# Editing a minibinder against ribonuclease H

Our target was bacterial ribonuclease H: MQKHLSGEDKTTAQAWIDGSSSGNPGLAGAGVIIKKGNEVLGSWQEFLGKTTNNVAEYKSLILAIRKSLELGIKRLVVYTDSELLHRQLTGRYRIRNPRIKELFAKVRELLKDLKDFRIKYIPREQNSEADRLARAARRRR

We started from this 65-residue minibinder: SLSGLPIEEQILVLTPAWQALGDRLWRAMEDSGQVNMENESRMDEIRVRGIEVISRLEREVAAAQ

Predicted complex (target, then binder):
């Protein structure tokens, strides 16, 4: 059967994100891969300058949400290997750093344009593609 | 005293205690004028280490079921 019901799920996508810094703080990059089923919709990376690893993680999430919105995605599942990011986004851990509070507020604003959003923690070894993109982006282009 | 509790009770005690410790350390850093990127990174690493301990205990509880 060549047609299947995943057409109703075409607005549901999966994103793998990673933020990586050379040292912490250090030169940092963001990596994002977005897939729908087995189809890679795209991959992106961004040089972030010198920053902390946690800032890099938040910026990789922001990049993933922005790219998802540009693709017309309405339902998004994000995979992260950052337990700190995951716990902060699911309300399990307070945010005290003003810089992170600003990034968190930006995430909340962007999420208003999604119909469904979930973030899931995964082990680092299951996030190798996003990690490679983030590491490669730690240099200015 | 804490090690005599069931793991689930250890998690309930450790989670808010770790957050409170992190909050106190952050406040001390602010009060001493030492908020900078290096110290932010160190605070984040401390938080991650605490989360790793708690997550390990949570996984041990899940595995026992």
């Amino acid at each position: 059967m060549q047609k299947h019901l995943s057409g109703e799920d075409k607005t549901t996508a999966q994103a793998w994100i990673d933020g990586s810094s050379s040292g912490n703080p250090g030169l940092a990059g963001a990596g994002v891969i977005i897939k729908k089923g087995n189809e890679v919709l795209g991959s992106w990376q961004e040089f972030l300058g010198k920053t902390t690893n946690n800032v890099a993680e938040y910026k990789s999430l922001i990049l993933a949400i922005r790219k998802s919105l540009e693709l017309g995605i309405k339902r998004l599942v994000v995979y992260t290997d950052s337990e700190l990011l995951h716990r902060q986004l699911t309300g399990r851990y307070r945010i005290r750093n003003p810089r992170i509070k600003e990034l968190f507020a930006k995430v909340r604003e962007l999420l208003k344009d999604l119909k469904d959003f979930r973030i899931k923690y995964i082990p680092r070894e299951q996030n190798s593609e996003a990690d490679r993109l983030a590491r490669a982006a730690r240099r200015r282009r | 005293s804490l090690s005599g509790l069931p793991i689930e009770e250890q998690i309930l005690v450790l989670t808010p205690a770790w957050q409170a410790l992190g909050d106190r350390l952050w406040r001390a850093m602010e009060d001493s004028g030492q908020v900078n990127m290096e110290n932010e990174s160190r605070m984040d690493e401390i938080r991650v280490r605490g989360i790793e301990v708690i997550s390990r205990l949570e996984r041990e509880v899940a595995a026992a079921q």

Every structure and outcome here was computed, so the comparisons reflect predictions rather than measured affinities.

## Q19D

The Q19D mutant was predicted to bind about as tightly as the starting design, which remained the current lead. On the binder's first helix, Gln19 had rested against target Tyr93 and hydrogen-bonded to the backbone of Arg92. The shorter aspartate only grazed target Arg94. Meanwhile, binder Arg47 picked up a hydrogen bond to the Arg94 backbone, which may have offset the loss.

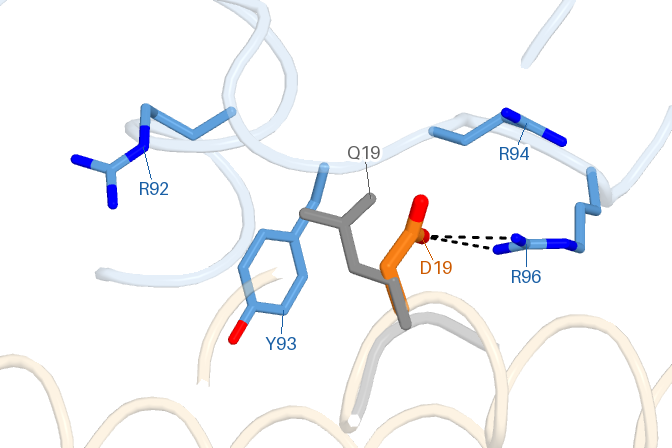
Q19D is shown with the old side chain gray, the new one orange, and target Arg92, Tyr93, Arg94 and Arg96 blue. Only one of the repeated predictions is pictured each time, with dashes for its possible hydrogen bonds; the text counts only contacts that most of the models share.

## E40D/I51T

Once the binder acquired E40D/I51T, the complex was expected to be far less stable, and both edits were dropped. On the binder's second helix, Glu40 had bonded to target Asn97 and Arg99, while Ile51 had nestled among target Glu83, Leu84, Arg87 and Tyr93. Shortening one and making the other smaller and polar could each have hurt, but the mutant could not be placed reliably, and we could not divide the blame.

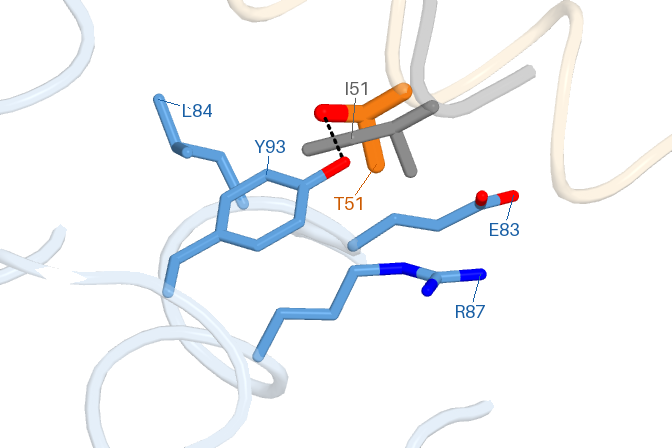
I51T is shown with target Glu83, Leu84, Arg87 and Tyr93.

## D44T

Introducing D44T sharply decreased the binder's predicted affinity, so the current lead stood. Asp44, on the binder's second helix, had lain against target Leu84; with threonine, no dependable arrangement emerged. Threonine removes a charge and branches close to the backbone, which helices tend to dislike, but we had no contacts to confirm either explanation.

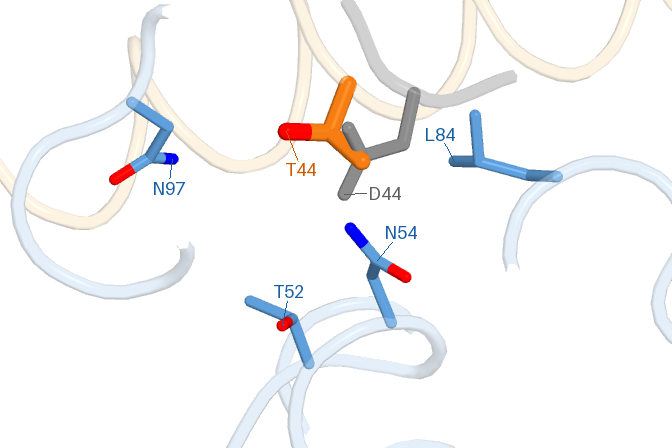
D44T is shown with target Thr52, Asn54, Leu84 and Asn97.

## S41A

After S41A, the modelled interface was plausibly far more stable, and this mutant became the current lead. Notice what was given up: Ser41, on the binder's second helix, had hydrogen-bonded to both the backbone and side chain of target Asn24. Alanine kept only the packing.

Elsewhere, binder Arg42 now bonded to that backbone, and binder Trp26 and Glu40 settled against target Pro98 and Asn97, respectively. A small, helix-favoring side chain may have let the whole binder seat better.

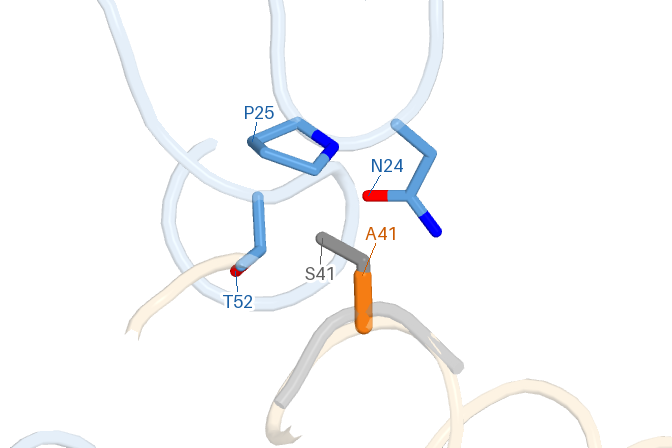
S41A is shown with target Asn24, Pro25 and Thr52.

## D44E/E58D

In simulations, the D44E/E58D mutant was predicted to bind far less favorably than the current lead and was set aside. Binder residue 44, now longer, left target Leu84 for Thr52 and Asn54. Farther along the helix, the shortened residue 58 kept its salt bridge to target Arg87 but lost the one to Arg92. Both charges were preserved, so reach probably mattered, though we could not say at which position.

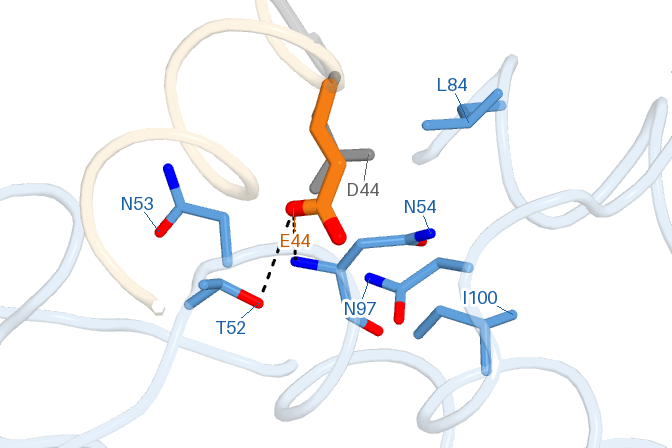
D44E is shown with target residues including Thr52, Asn54 and Leu84.

## E52R

E52R likely favored complex formation, according to the prediction, and it joined the current lead. Glu52, on the binder's second helix, had made no lasting contact, and arginine only brushed target Glu83. Replacing a negative charge with a positive one near that acidic residue may have helped even without close packing.

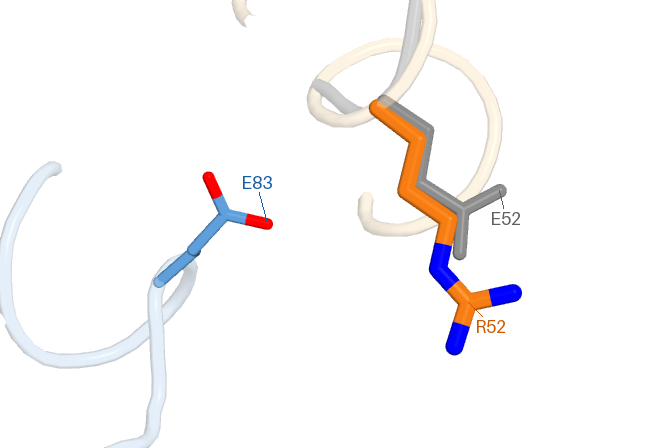
E52R is shown with target Glu83.

## I7P

The I7P mutant was predicted to bind more tightly than the current lead and took its place. Neither side chain, early in the binder's first helix, held on to the target. In fact, binder Gln19 and Glu58 both lost their bonds to target Arg92, so the contacts did not explain the gain. Proline can suit the start of a helix, but that remained a guess.

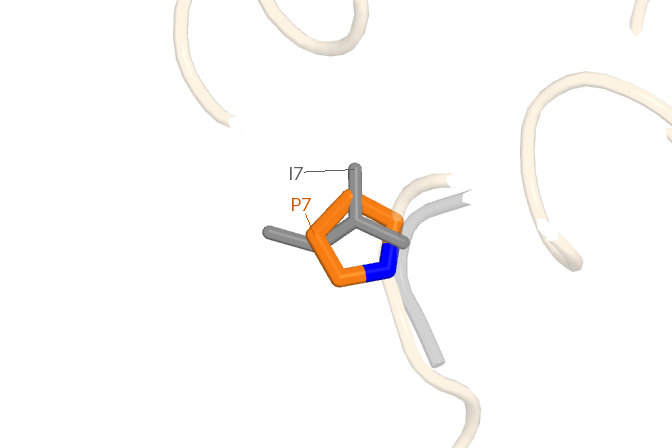
I7P is shown with no target residue near enough to draw.

## R47I

With R47I in the binder, the complex was expected to be about as stable as before, and the current lead kept its arginine. Both side chains at this second-helix position leaned on target Tyr93. That suggested the ring needed a hydrocarbon surface beside it, with the positive charge being optional.

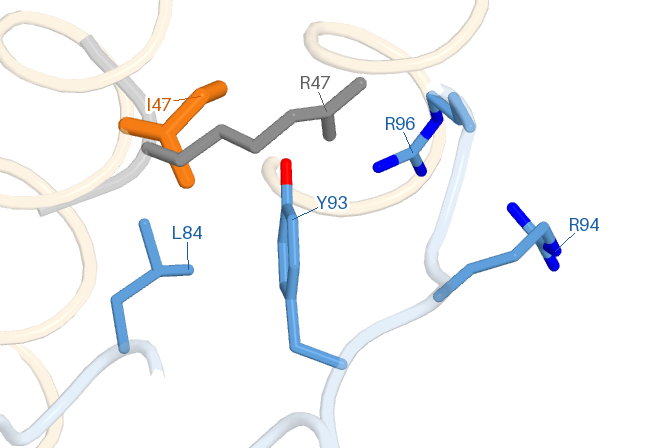
R47I is shown with target Leu84, Tyr93, Arg94 and Arg96.

## W18L/R47I

Introducing W18L/R47I increased the binder's predicted affinity, and both edits were carried forward. On the binder's first helix, Trp18 had made no persistent contact, whereas leucine lightly touched target Tyr93. Binder Ile47 lay against the same tyrosine, and binder Glu40 lost its packing on target Asn97.

Remember that R47I alone had made little difference. That pointed to W18L, by itself or in partnership with Ile47; perhaps the two aliphatic side chains fitted better around the ring.

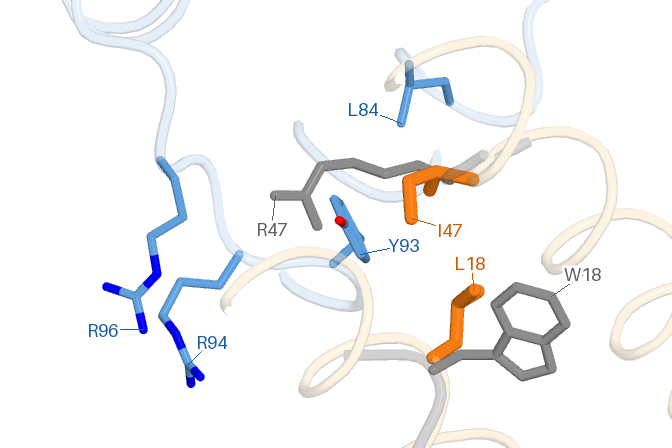
W18L/R47I is shown with target Leu84, Tyr93, Arg94 and Arg96.

## E40L

After E40L, the modelled interface was plausibly as stable as before, and the edit was not kept. Binder Glu40 had hydrogen-bonded to target Asn97, and leucine pressed against that residue instead. Apparently, packing could stand in for this particular polar contact.

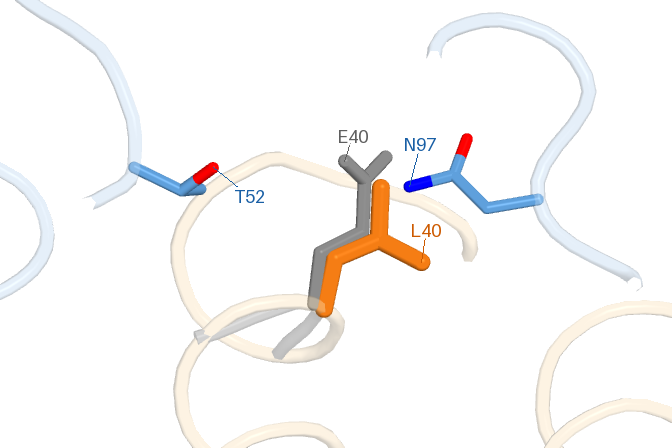
E40L is shown with target Thr52 and Asn97.

## S55Q

In simulations, the S55Q mutant was computed to bind about as favorably as the current lead, which stayed in place. Ser55, on the binder's second helix, had hydrogen-bonded to target Glu83 and Arg87. The longer glutamine lost both bonds but packed against Glu83, as binder Arg52 now did too. It seemed a roughly even trade.

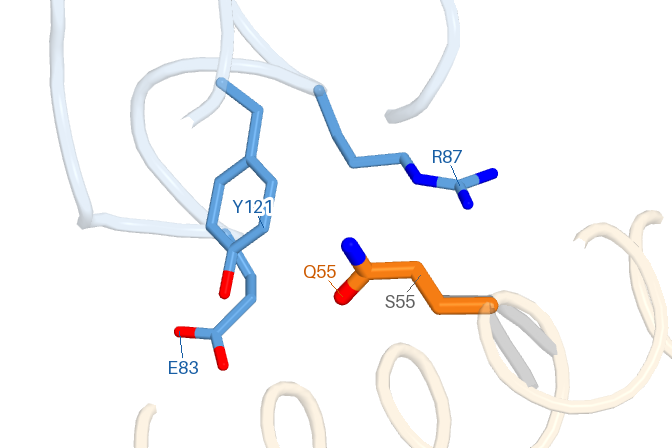
S55Q is shown with target Glu83, Arg87 and Tyr121.

## I46V

I46V likely left predicted complex formation unaffected and was not adopted. Neither isoleucine nor valine at this spot on the binder's second helix engaged the target consistently, so trimming one carbon presumably changed little at the interface.

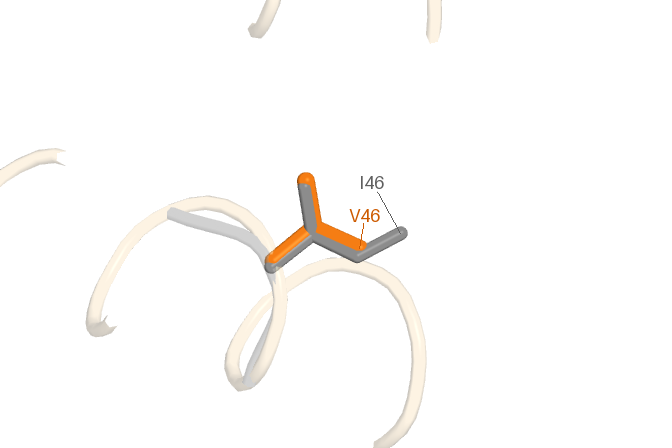
I46V is shown with no target residue near enough to draw.

## V48I

The V48I mutant was predicted to bind about as tightly as the current lead, so valine stayed. From the binder's second helix, both branched, nonpolar side chains met target Leu84. There was apparently room for an extra carbon, but it found no new partner.

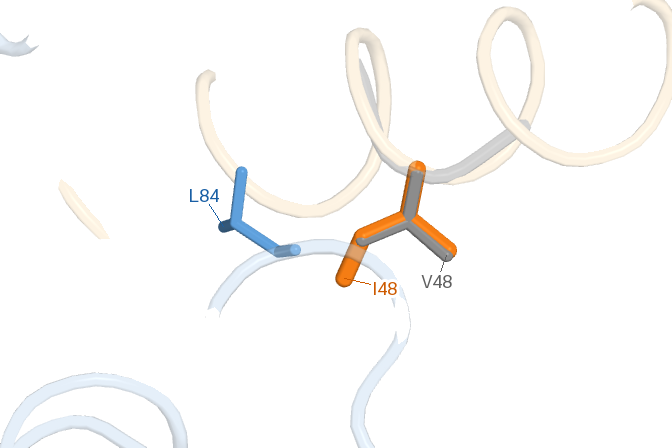
V48I is shown with target Leu84.

## I51N

Once the binder acquired I51N, the complex was expected to be less stable, and the edit was rejected. Binder Ile51 had touched target Glu83, Leu84 and Arg87. Asparagine hydrogen-bonded to Arg87 and lay against it and Tyr93, but let go of Glu83 and Leu84. Binder Ser55 also lost its bond to Glu83. New packing by binder Arg52 and Ile54 seemingly could not replace a nonpolar side chain fitted against this target helix.

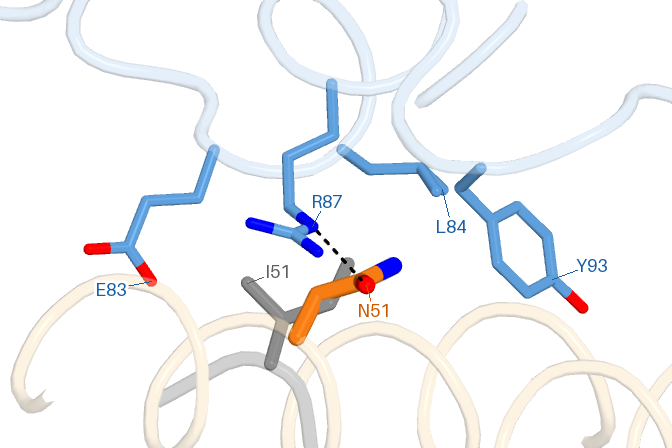
I51N is shown with target Glu83, Leu84, Arg87 and Tyr93.

## E45H

Introducing E45H left the binder's predicted affinity essentially unchanged, and the current lead held. Glu45, on the binder's second helix, had hydrogen-bonded to target Asn24, while histidine found no regular partner. That bond probably contributed little, as often happens when water can take over.

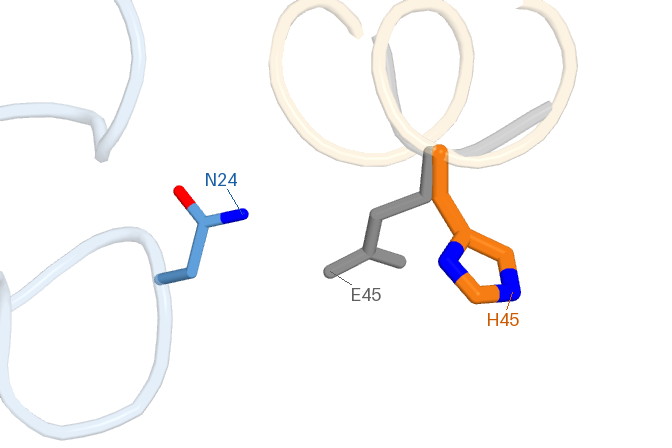
E45H is shown with target Asn24.

## A41H/I51W

After A41H/I51W, the modelled interface was plausibly far less stable, and neither edit was kept. Binder His41 stayed against target Asn24 and added a hydrogen bond. Binder Trp51 retained target Arg87 but exchanged Glu83 and Leu84 for Arg92 and Tyr93.

The changes spread: binder Gln19 traded packing on target Arg94 for bonds to Arg92 and Arg96, while binder Met37 and Glu45 lost target Lys50 and Asn24, respectively. Added bulk may have shifted the binder, though neither edit was tested alone.

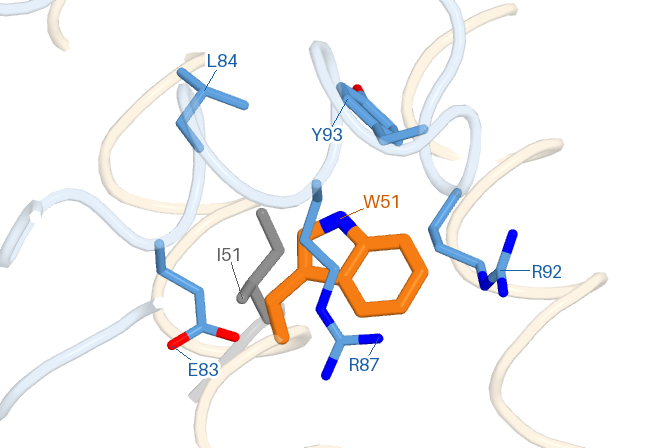
I51W is shown with target Glu83, Leu84, Arg87, Arg92 and Tyr93.

## E38W/I51N

In simulations, the E38W/I51N mutant was predicted to bind less favorably than the current lead and was discarded. On the binder's second helix, Trp38 rested on target Pro25, which glutamate had scarcely reached. However, binder Asn51 contacted only target Arg87, and binder Arg52 lost a salt bridge that it had by now formed with target Glu83. Since I51N had hurt alone, it was the likelier cause, and tryptophan did not rescue it.

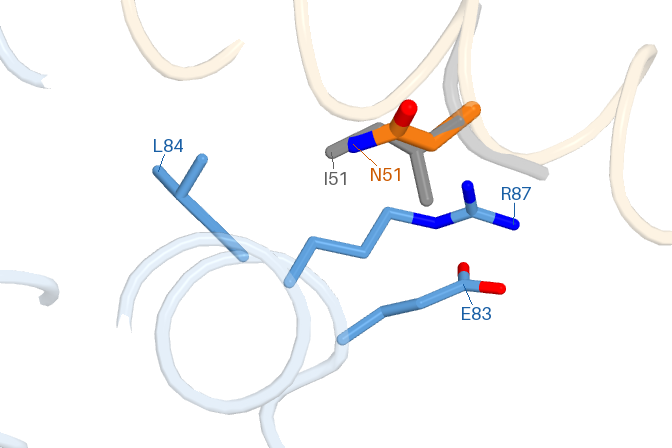
I51N is shown with target Glu83, Leu84 and Arg87.

## I7P/W18L/S41A/R47I/E52R

The best design overall carried I7P/W18L/S41A/R47I/E52R. It was predicted to bind far better than the start, and its interface was modelled with confidence.

Its sequence was: SLSGLPPEEQILVLTPALQALGDRLWRAMEDSGQVNMENEARMDEIIVRGIRVISRLEREVAAAQ

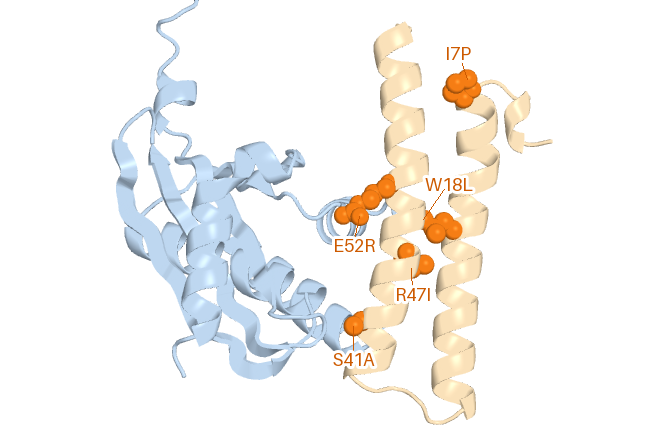
The final complex is shown with the target pale blue, the binder pale orange and the changed side chains as orange spheres.

So what did this target want? The predictions favored a second helix that covered target Leu84 with binder Asp44, Val48 and Ile51. Position 51 did best with a medium-sized nonpolar side chain, position 44 with aspartate, and position 48 accepted valine or isoleucine. Alongside, binder Arg52 and Glu58 met target Glu83 and Arg87 with opposite charges. The predictions also favored a small alanine at binder position 41, against target Asn24, and the aliphatic binder pair Leu18 and Ile47 near target Tyr93.

Other contacts were never tested by an edit. Binder Asp23 paired with target Arg94 and Arg96, binder Trp26 lay across target Arg96, Asn97 and Pro98, and binder Met37 met target Pro25, Lys50 and Thr51.

The predictions argued against threonine at binder position 44 and asparagine at 51 and, less directly, against enlarging 41 and 51 together or altering the lengths of the acids at 44 and 58 together. Hydrogen bonds from positions 19, 40, 45 and 55 could each be given up at little predicted cost, suggesting that a good fit mattered more here than any one of those bonds.